# Nanobody design against an Amorphus cupin protein

The target was a quercetin dioxygenase-like cupin family protein from Amorphus.

Target sequence: MPRPWHLMTATLGAVLLSSASLMAEPGSVVVKKVLETTETASGRPITVPPHPELTVSTYTIPAHESLAMHKHPYARYAYVLEGRITVETLTGERFDYETGDVIVEVIDQWHLGRTGDGPARLLVIDQTPPGASATILKDKSATE

Starting nanobody: EVQLVESGGGLVQAGGSLRLSCVASGILVSDHTLAWYRQPPGNERDWVATIYIEDTYYADSVKGRFTVSRDNAKNTLYLQMNSLEPEDTATYYCWDMDLDIWGQGTLVTVSS

Folding the sequences together gives this model.
Amino acid sequence: MPRPWHLMTATLGAVLLSSASLMAEPGSVVVKKVLETTETASGRPITVPPHPELTVSTYTIPAHESLAMHKHPYARYAYVLEGRITVETLTGERFDYETGDVIVEVIDQWHLGRTGDGPARLLVIDQTPPGASATILKDKSATE
Amino acid sequence: EVQLVESGGGLVQAGGSLRLSCVASGILVSDHTLAWYRQPPGNERDWVATIYIEDTYYADSVKGRFTVSRDNAKNTLYLQMNSLEPEDTATYYCWDMDLDIWGQGTLVTVSS
């Protein structure tokens, strides 16, 4: 659960008169919790295979694009680097995300991602059994 | 050029049944993820049912009363609605989830 941070910046009032605004004093490390959860977007438990293979990718998705219907049998996380994306499941669930959001993708549920008027860029993190495919498409629509 | 056209709406008594049709052109219903939504008067659209290949999914409010199906030869999606209640009164829309394309809707009115 995110909560407001008290920024513990040592403020030297007399120093502020020296036009040092462009050279702000290095402060303390600031940690802001963006997400803390044990569940995917749809409320199912997050599971991770033992000894996983980590894959990190970037996705650049044009405006007005619907990604093919797919599912991930294993844990996938994404961070929205830029833009907006909507995820829709076959059970009528809809999740809207924008820049700075973390997506804990639904596991083993058919879904698709969709952009609106602008493109999206995502950082995508998969944790799979070694050698396993992160994404399953239907047979007659597979284009991997 | 893709079109979805709903029909079969009308006035029906509570407890009755009605079958809605959604005729598709420009796509094959066998190859697409298709859904029914409904919009009650003065409210937002609510998900009703989805069909994907041979799998079907239903909102809790209609489960056991409504059945989604398709006829690939006629390129048509169906919604069979049984045990209708006044709360089912809405404009029903067919939706191609893959293309994000909607039909024009068909009105169902359930009277008590």
């Amino acid at each position: 659960m995110p909560r407001p941070w008290h920024l513990m910046t040592a403020t030297l009032g007399a120093v502020l008169l020296s036009s040092a605004s462009l050279m702000a004093e290095p402060g303390s490390v600031v940690v802001k919790k963006v997400l803390e959860t044990t569940e995917t977007a749809s409320g199912r438990p997050i599971t991770v295979p033992p000894h996983p293979e980590l894959t990190v990718s970037t996705y650049t998705i044009p405006a007005h694009e619907s990604l093919a219907m797919h599912k991930h049998p294993y844990a996938r996380y994404a961070y929205v680097l830029e833009g907006r994306i909507t995820v829709e499941t076959l059970t009528g669930e809809r999740f809207d995300y924008e820049t700075g959001d973390v997506i804990v993708e639904v596991i083993d549920q058919w879904h698709l991602g969709r952009t609106g008027d602008g493109p999206a860029r995502l950082l995508v993190i998969d944790q799979t059994p070694p050698g396993a495919s992160a994404t399953i498409l239907k047979d007659k629509s597979a284009t991997e | 050029e893709v079109q979805l056209v709903e029909s079969g709406g009308g006035l029906v008594q509570a407890g009755g049944s009605l079958r809605l049709s959604c005729v598709a052109s420009g796509i094959l219903v066998s190859d697409h993820t298709l859904a029914w939504y409904r919009q009650p008067p003065g409210n937002e659209r609510d998900w009703v049912a989805t069909i994907y290949i041979e799998d079907t999914y239903y909102a809790d409010s209609v489960k056991g009363r409504f059945t989604v199906s398709r006829d690939n030869a006629k390129n048509t999606l169906y919604l069979q609605m049984n045990s209708l209640e006044p709360e089912d009164t809405a404009t029903y829309y067919c939706w191609d989830m893959d293309l994000d394309i909607w039909g024009q809707g068909t009105l169902v009115t359930v009277s008590s």

The site on the target combined strand residues E88, T89, G92, R94, L112 and R114 with loop residues S66, M69, L90, T91, W110, K138 and D139. Numbering runs sequentially along each chain and follows no antibody scheme. All structures and binding outcomes here were computed predictions, and none was measured.

Each step made one or two swaps in the working design, meaning the best nanobody up to that point.

## H32M and D98M

Against the target, the H32M and D98M form was predicted to perform on a par with the working design. Binder position 32, in CDR1, had no stable contact as either residue. In CDR3, M98 kept the backbone hydrogen bond that D98 had made to target S66 and added packing against S66 and L112. Meanwhile, binder T33 and M97 lost contact with target M69, so gains and losses may have cancelled. Neither swap was kept.

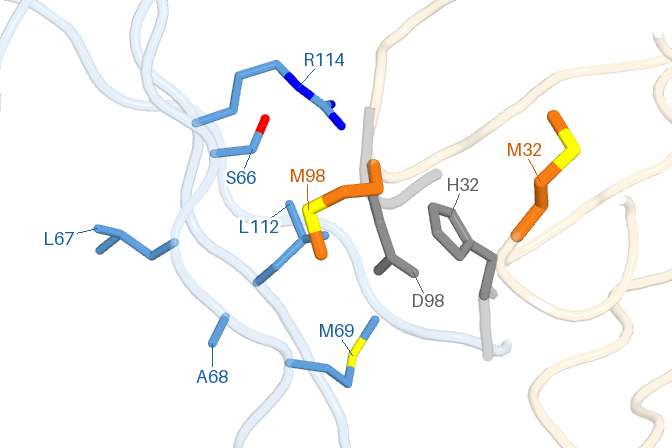
Binder swaps D98M and H32M with target S66, M69 and L112, showing old side chains in gray, new ones in orange and target residues in blue. These views use one predicted model apiece and draw its polar contacts as dashes; the text follows the consensus of the predictions, so the two can differ.

## Y57F and L99N

The predicted binding verdict for Y57F with L99N was much worse. Binder Y57, in CDR2, had rested against target L90 and T91, while L99 in CDR3 had only grazed target R114. The variant could not be placed reliably on the target. Losing the tyrosine hydroxyl or making position 99 polar could have been responsible, and both swaps were dropped.

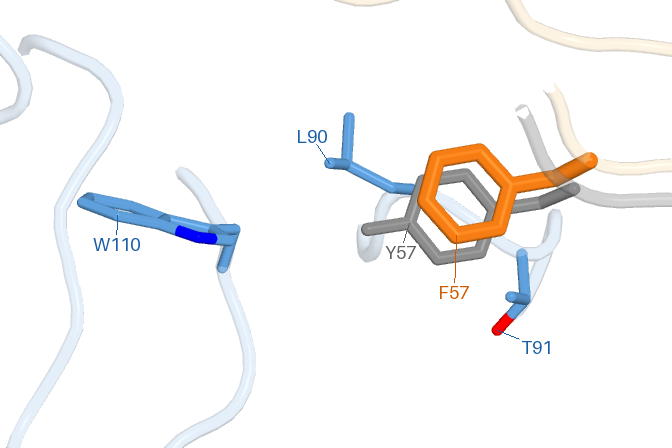
Binder swap Y57F with target L90, T91 and W110.

## W95N and D100W

W95N with D100W was expected to weaken binding greatly. In the binder's CDR3, W95 had packed against target E88, and D100 against target R114. The pair removed a broad aromatic surface at one position and put one in place of an acid at the other. No dependable binding arrangement emerged to show which mattered more, and the working design stayed as it was.

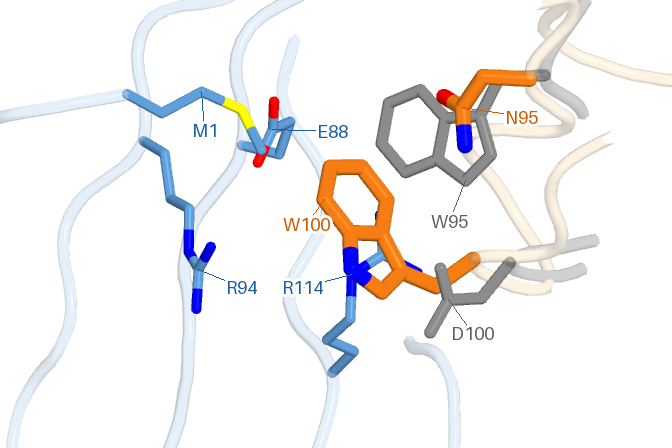
Binder swaps D100W and W95N with target E88, R94 and R114.

## T50L

The T50L form performed far worse than the working design in the prediction and was discarded. Binder T50, in CDR2, had both packed against target L90 and hydrogen-bonded to its backbone. The variant's position on the target was uncertain. Leucine is larger and has no hydroxyl, which suggested that this spot suited a small polar side chain able to approach the target backbone.

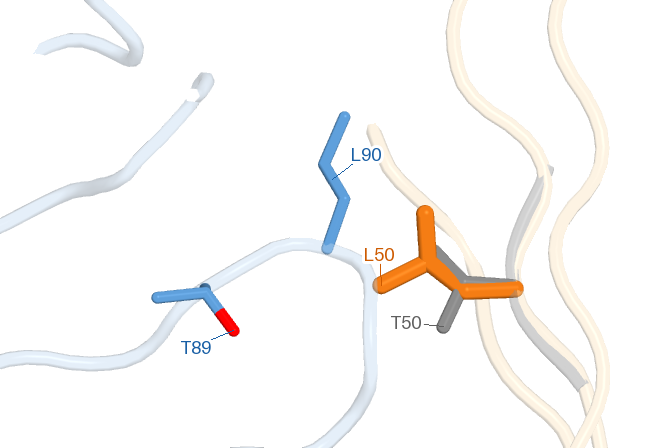
Binder swap T50L, laid onto the earlier design's pose, with target T89 and L90.

## D31N

For D31N, the computed verdict was worse binding. Binder D31, in CDR1, had only brushed target K140, and the variant gave no trustworthy pose. Asparagine has much the same shape without the negative charge, so weaker attraction to the target loop bearing K138 and K140 was a possible cause, though so faint a contact was thin evidence. D31 stayed.

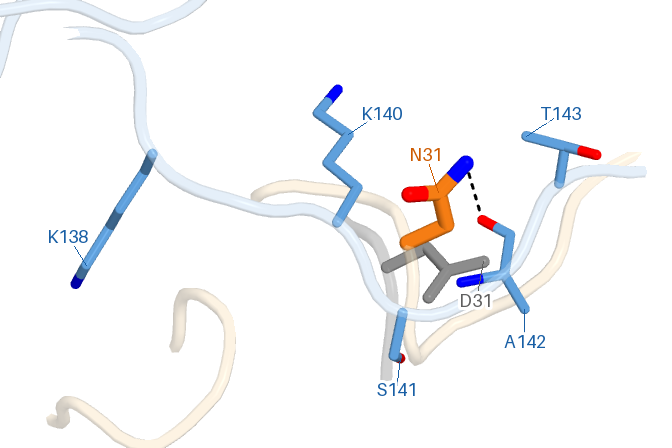
Binder swap D31N with target K138, K140 and S141.

## I53S and D98Y

I53S with D98Y was predicted to weaken binding. Binder I53, in CDR2, had lain against target K138, and D98 had made its backbone hydrogen bond to target S66. One swap shrank a hydrophobic side chain to a polar one, and the other replaced an acid with a bulky ring. With no reliable structure for the complex, neither could be singled out, and both were set aside.

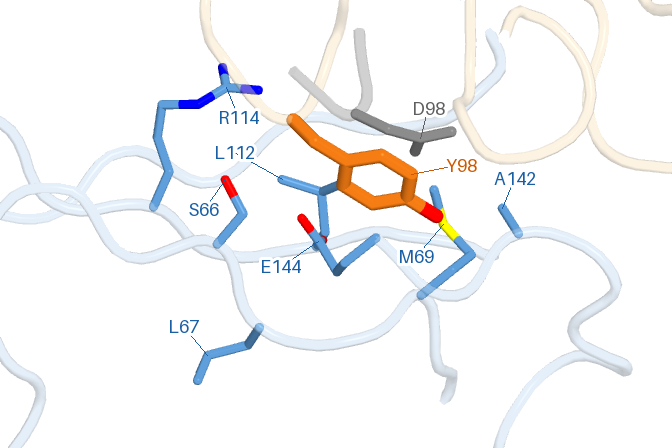
Binder swap D98Y with target S66, M69, L112 and R114.

## L99F

Against the target, the L99F form was modelled as far worse than the working design and was not kept. Binder L99 had scarcely reached target R114, and the variant had no convincing pose, so the contacts did not explain the size of the loss. A rigid ring here might have disturbed the shape of CDR3.

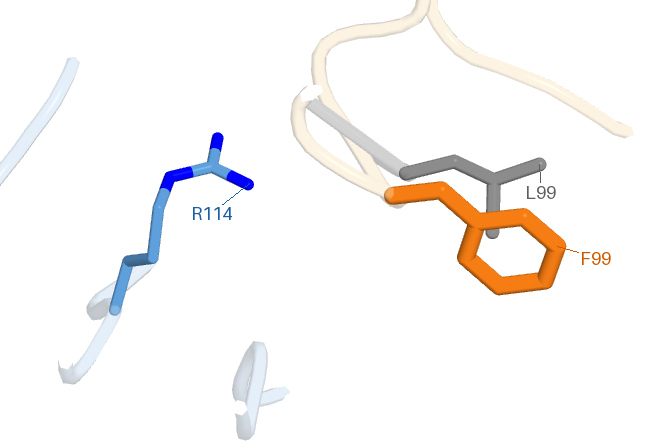
Binder swap L99F with target R114.

## M97L

With M97L in the binder, predicted binding worsened sharply. M97, in CDR3, had nestled among target M69, E88, T89 and L112, with a backbone hydrogen bond to R114. The leucine variant could not be positioned with confidence. Both side chains are hydrophobic, so shape was the likelier issue: slender, flexible methionine may have fitted where branched leucine could not. M97 was retained.

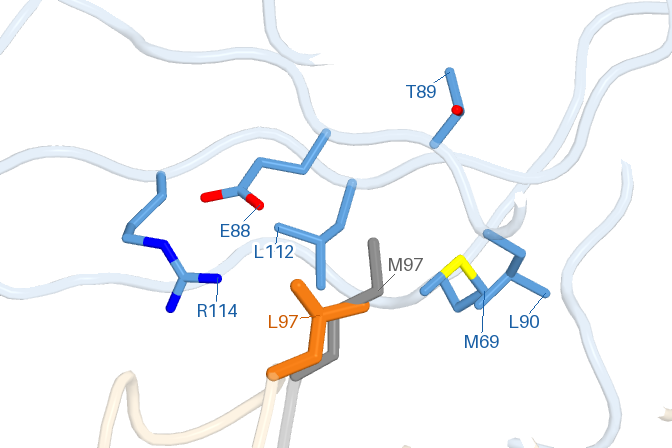
Binder swap M97L with target M69, E88, T89, L112 and R114.

## D31A and D100F

The expectation for D31A with D100F was weaker binding. Binder D31 had lightly touched target K140, and D100 had sat against target R114. Each swap removed an acid near a basic target residue, plausibly spoiling the charge match. The variant's placement was too uncertain to separate their effects, and neither went forward.

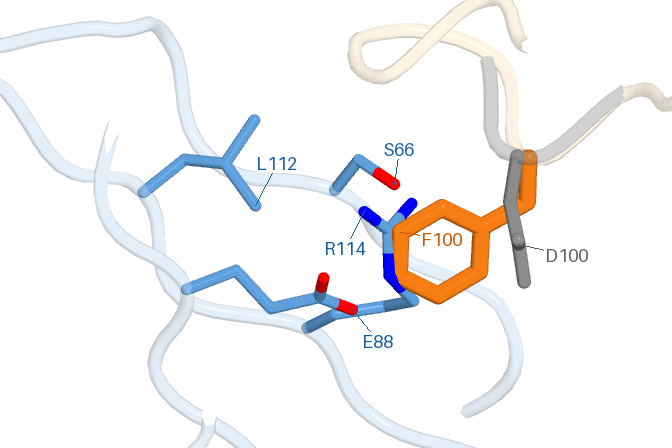
Binder swap D100F, laid onto the earlier design's pose, with target E88, L112 and R114.

## I53E and L99K

The I53E and L99K form was predicted to perform better than the working design, and replaced it. Binder E53 kept the packing against target K138 and added salt bridges to K138 and K140. Binder K99, like the leucine before it, only skimmed target R114. The new charge pairing offered a plausible explanation, but the swaps came together and neither could take sole credit.

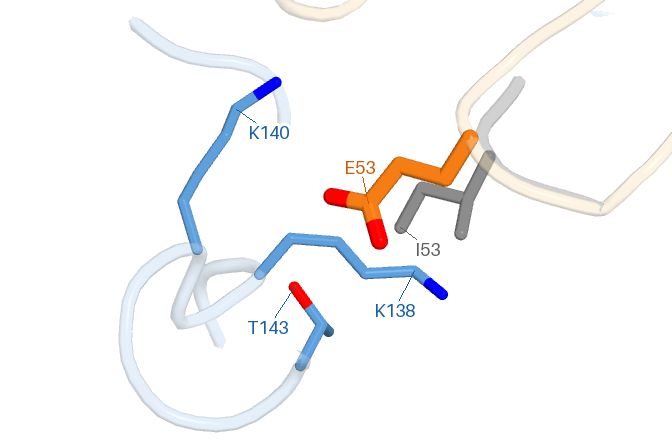
Binder swap I53E with target K138, K140 and T143.

## D98E

The modelled verdict for D98E was improved binding, and the swap was carried forward. Binder position 98 traded its backbone hydrogen bond to target S66 for packing against S66 and L112. Binder E53 gained a hydrogen bond to the backbone of target K140 while losing its packing against K138. Binder Y52 and M97 also lost contact with target W110 and M69, respectively.

Glutamate's extra reach may have helped. Methionine had made similar packing contacts alongside H32M without a gain, however, so keeping the charge or the shifts elsewhere may also have mattered.

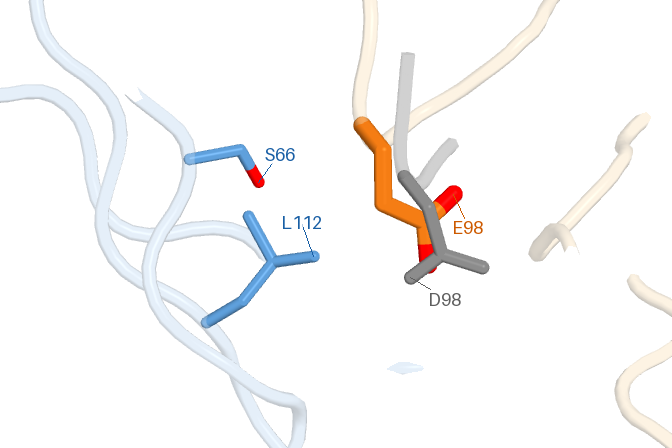
Binder swap D98E with target S66 and L112.

## T33S

T33S was expected to weaken binding and was dropped. Binder T33, in CDR1, had packed against target M69, whereas serine, a methyl group smaller, only grazed M69 and L90. Binder E98 reverted from packing to a backbone hydrogen bond with target S66, and binder E53 lost its hydrogen bond to target K140. Binder M97 gained contact with target M69 and T89. The cost may have come from this wider resettling of the interface.

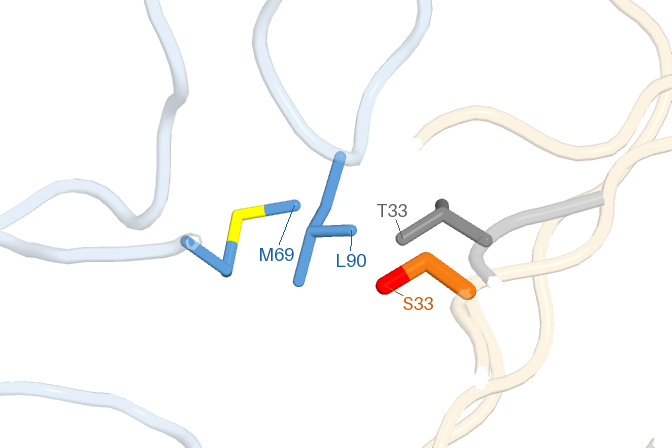
Binder swap T33S with target M69 and L90.

## E53G

Against the target, the E53G form was computed to perform far better, and it became the working design. Binder E53 had packed against target K140 and hydrogen-bonded to its backbone. Glycine made no lasting contact, and binder T33 also lost its packing against target M69.

These lost contacts did not explain the gain. Glycine takes up little room and allows backbone angles that other residues resist, so it may have let CDR2 settle more comfortably against the target loop.

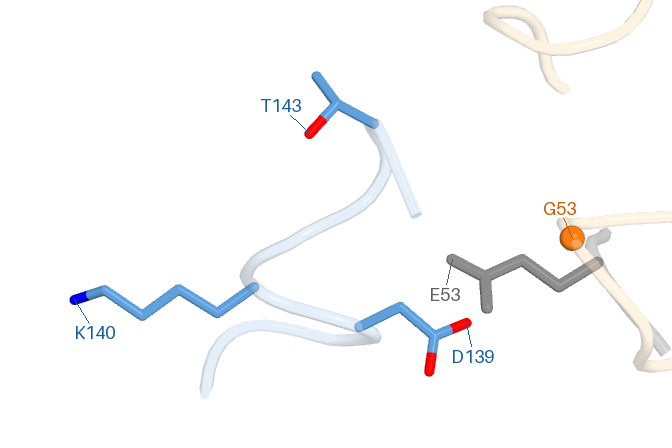
Binder swap E53G with target D139, K140 and T143.

## Y57D

The predicted verdict for Y57D was much worse binding, so Y57 stayed. This binder ring had covered target L90 and T91, and without it no reliable pose was found. A short, charged side chain was probably a poor match for that partly hydrophobic surface. The earlier variant containing Y57F had also fared badly, leaving open whether a ring alone was enough.

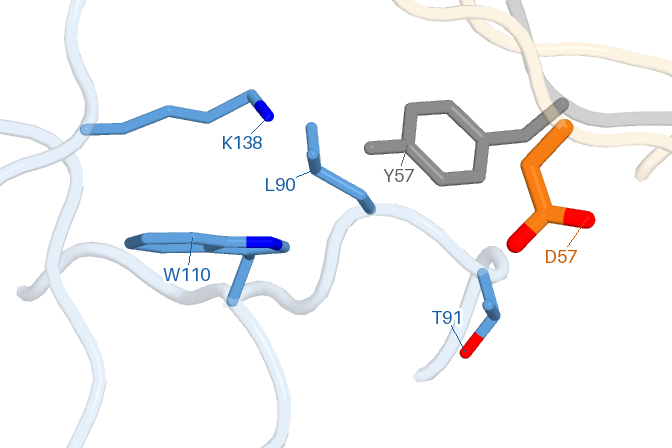
Binder swap Y57D with target L90, T91, W110 and K138.

## L28P and S30N

L28P with S30N was predicted to leave binding about unchanged. Neither of these binder CDR1 residues had held a steady contact. Afterwards P28 still had none and N30 just reached target K140, consistent with both lying outside the core of the interface. The swaps were not adopted.

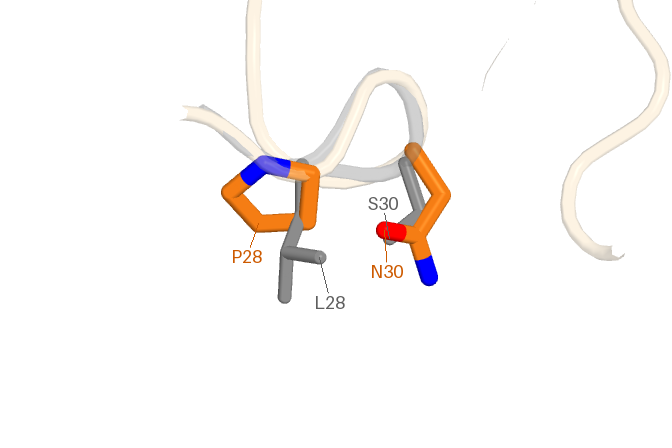
Binder swaps S30N and L28P, with no target residue close enough to be drawn.

## D100W

The D100W form performed far worse than the working design in the prediction and was rejected. By this stage binder D100 formed salt bridges with target R94 and R114, despite lying near the like-charged E88. Tryptophan gave those up for packing against target T86, R114 and T115. Binder Y37 and W95 gained hydrogen bonds to target E88, and binder E54 met target A142. The added contacts apparently could not make up for the lost pairing with the arginines.

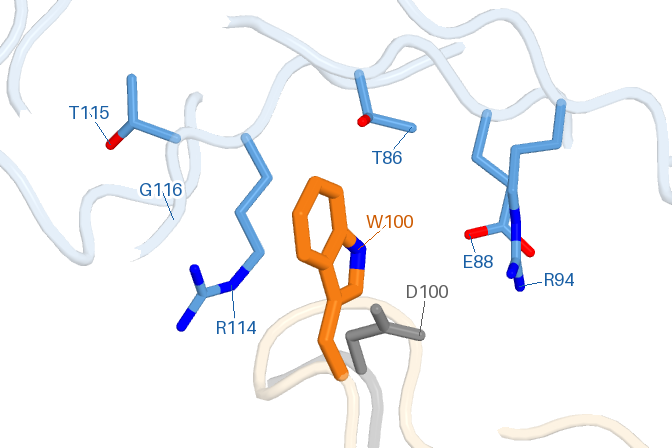
Binder swap D100W with target T86, E88, R94, R114 and T115.

## The design carrying I53G, D98E and L99K

The best design overall differed from the start by I53G (reached through I53E), D98E and L99K. It was predicted to bind far better than the starting nanobody, and its interface was modelled with confidence.

Final sequence: EVQLVESGGGLVQAGGSLRLSCVASGILVSDHTLAWYRQPPGNERDWVATIYGEDTYYADSVKGRFTVSRDNAKNTLYLQMNSLEPEDTATYYCWDMEKDIWGQGTLVTVSS

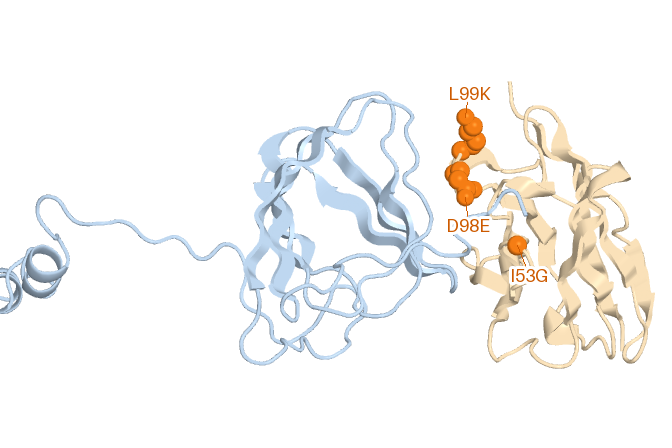
The whole final complex, with the target in pale blue, the binder in pale orange and the side chains that differ from the start as orange spheres.

## What this target wanted from a binder

In CDR2, the predictions favored a small hydroxyl-bearing residue, T50, at the backbone of target L90, flanked by aromatic side chains. Binder Y57 covered target L90 and T91, and framework W47 covered target T91 and G92. Binder Y52 lay against target M69, L90, K138 and D139 and hydrogen-bonded to the K138 backbone, while binder D55 formed a salt bridge with that lysine. W47, Y52 and D55 were never swapped, so their roles rested on modelled contacts alone. At binder position 53, glycine did best despite having no steady contact.

In CDR3, the predictions favored flexible methionine at 97 against target E88 and L112, glutamate at 98 reaching target S66 and L112, and an acid at 100 facing target R94 and R114. Binder W95 packed against target E88, though it was changed only as part of a pair. Lysine was accommodated at 99, but its own contribution was never isolated.

The single swaps that the predictions most clearly argued against were leucine at binder position 50 or 97, aspartate at 57, phenylalanine at 99 and tryptophan at 100. Neutralizing D31 or trimming T33 to serine carried smaller predicted costs. Overall, the predictions favored matching shape and charge over simply adding contacts.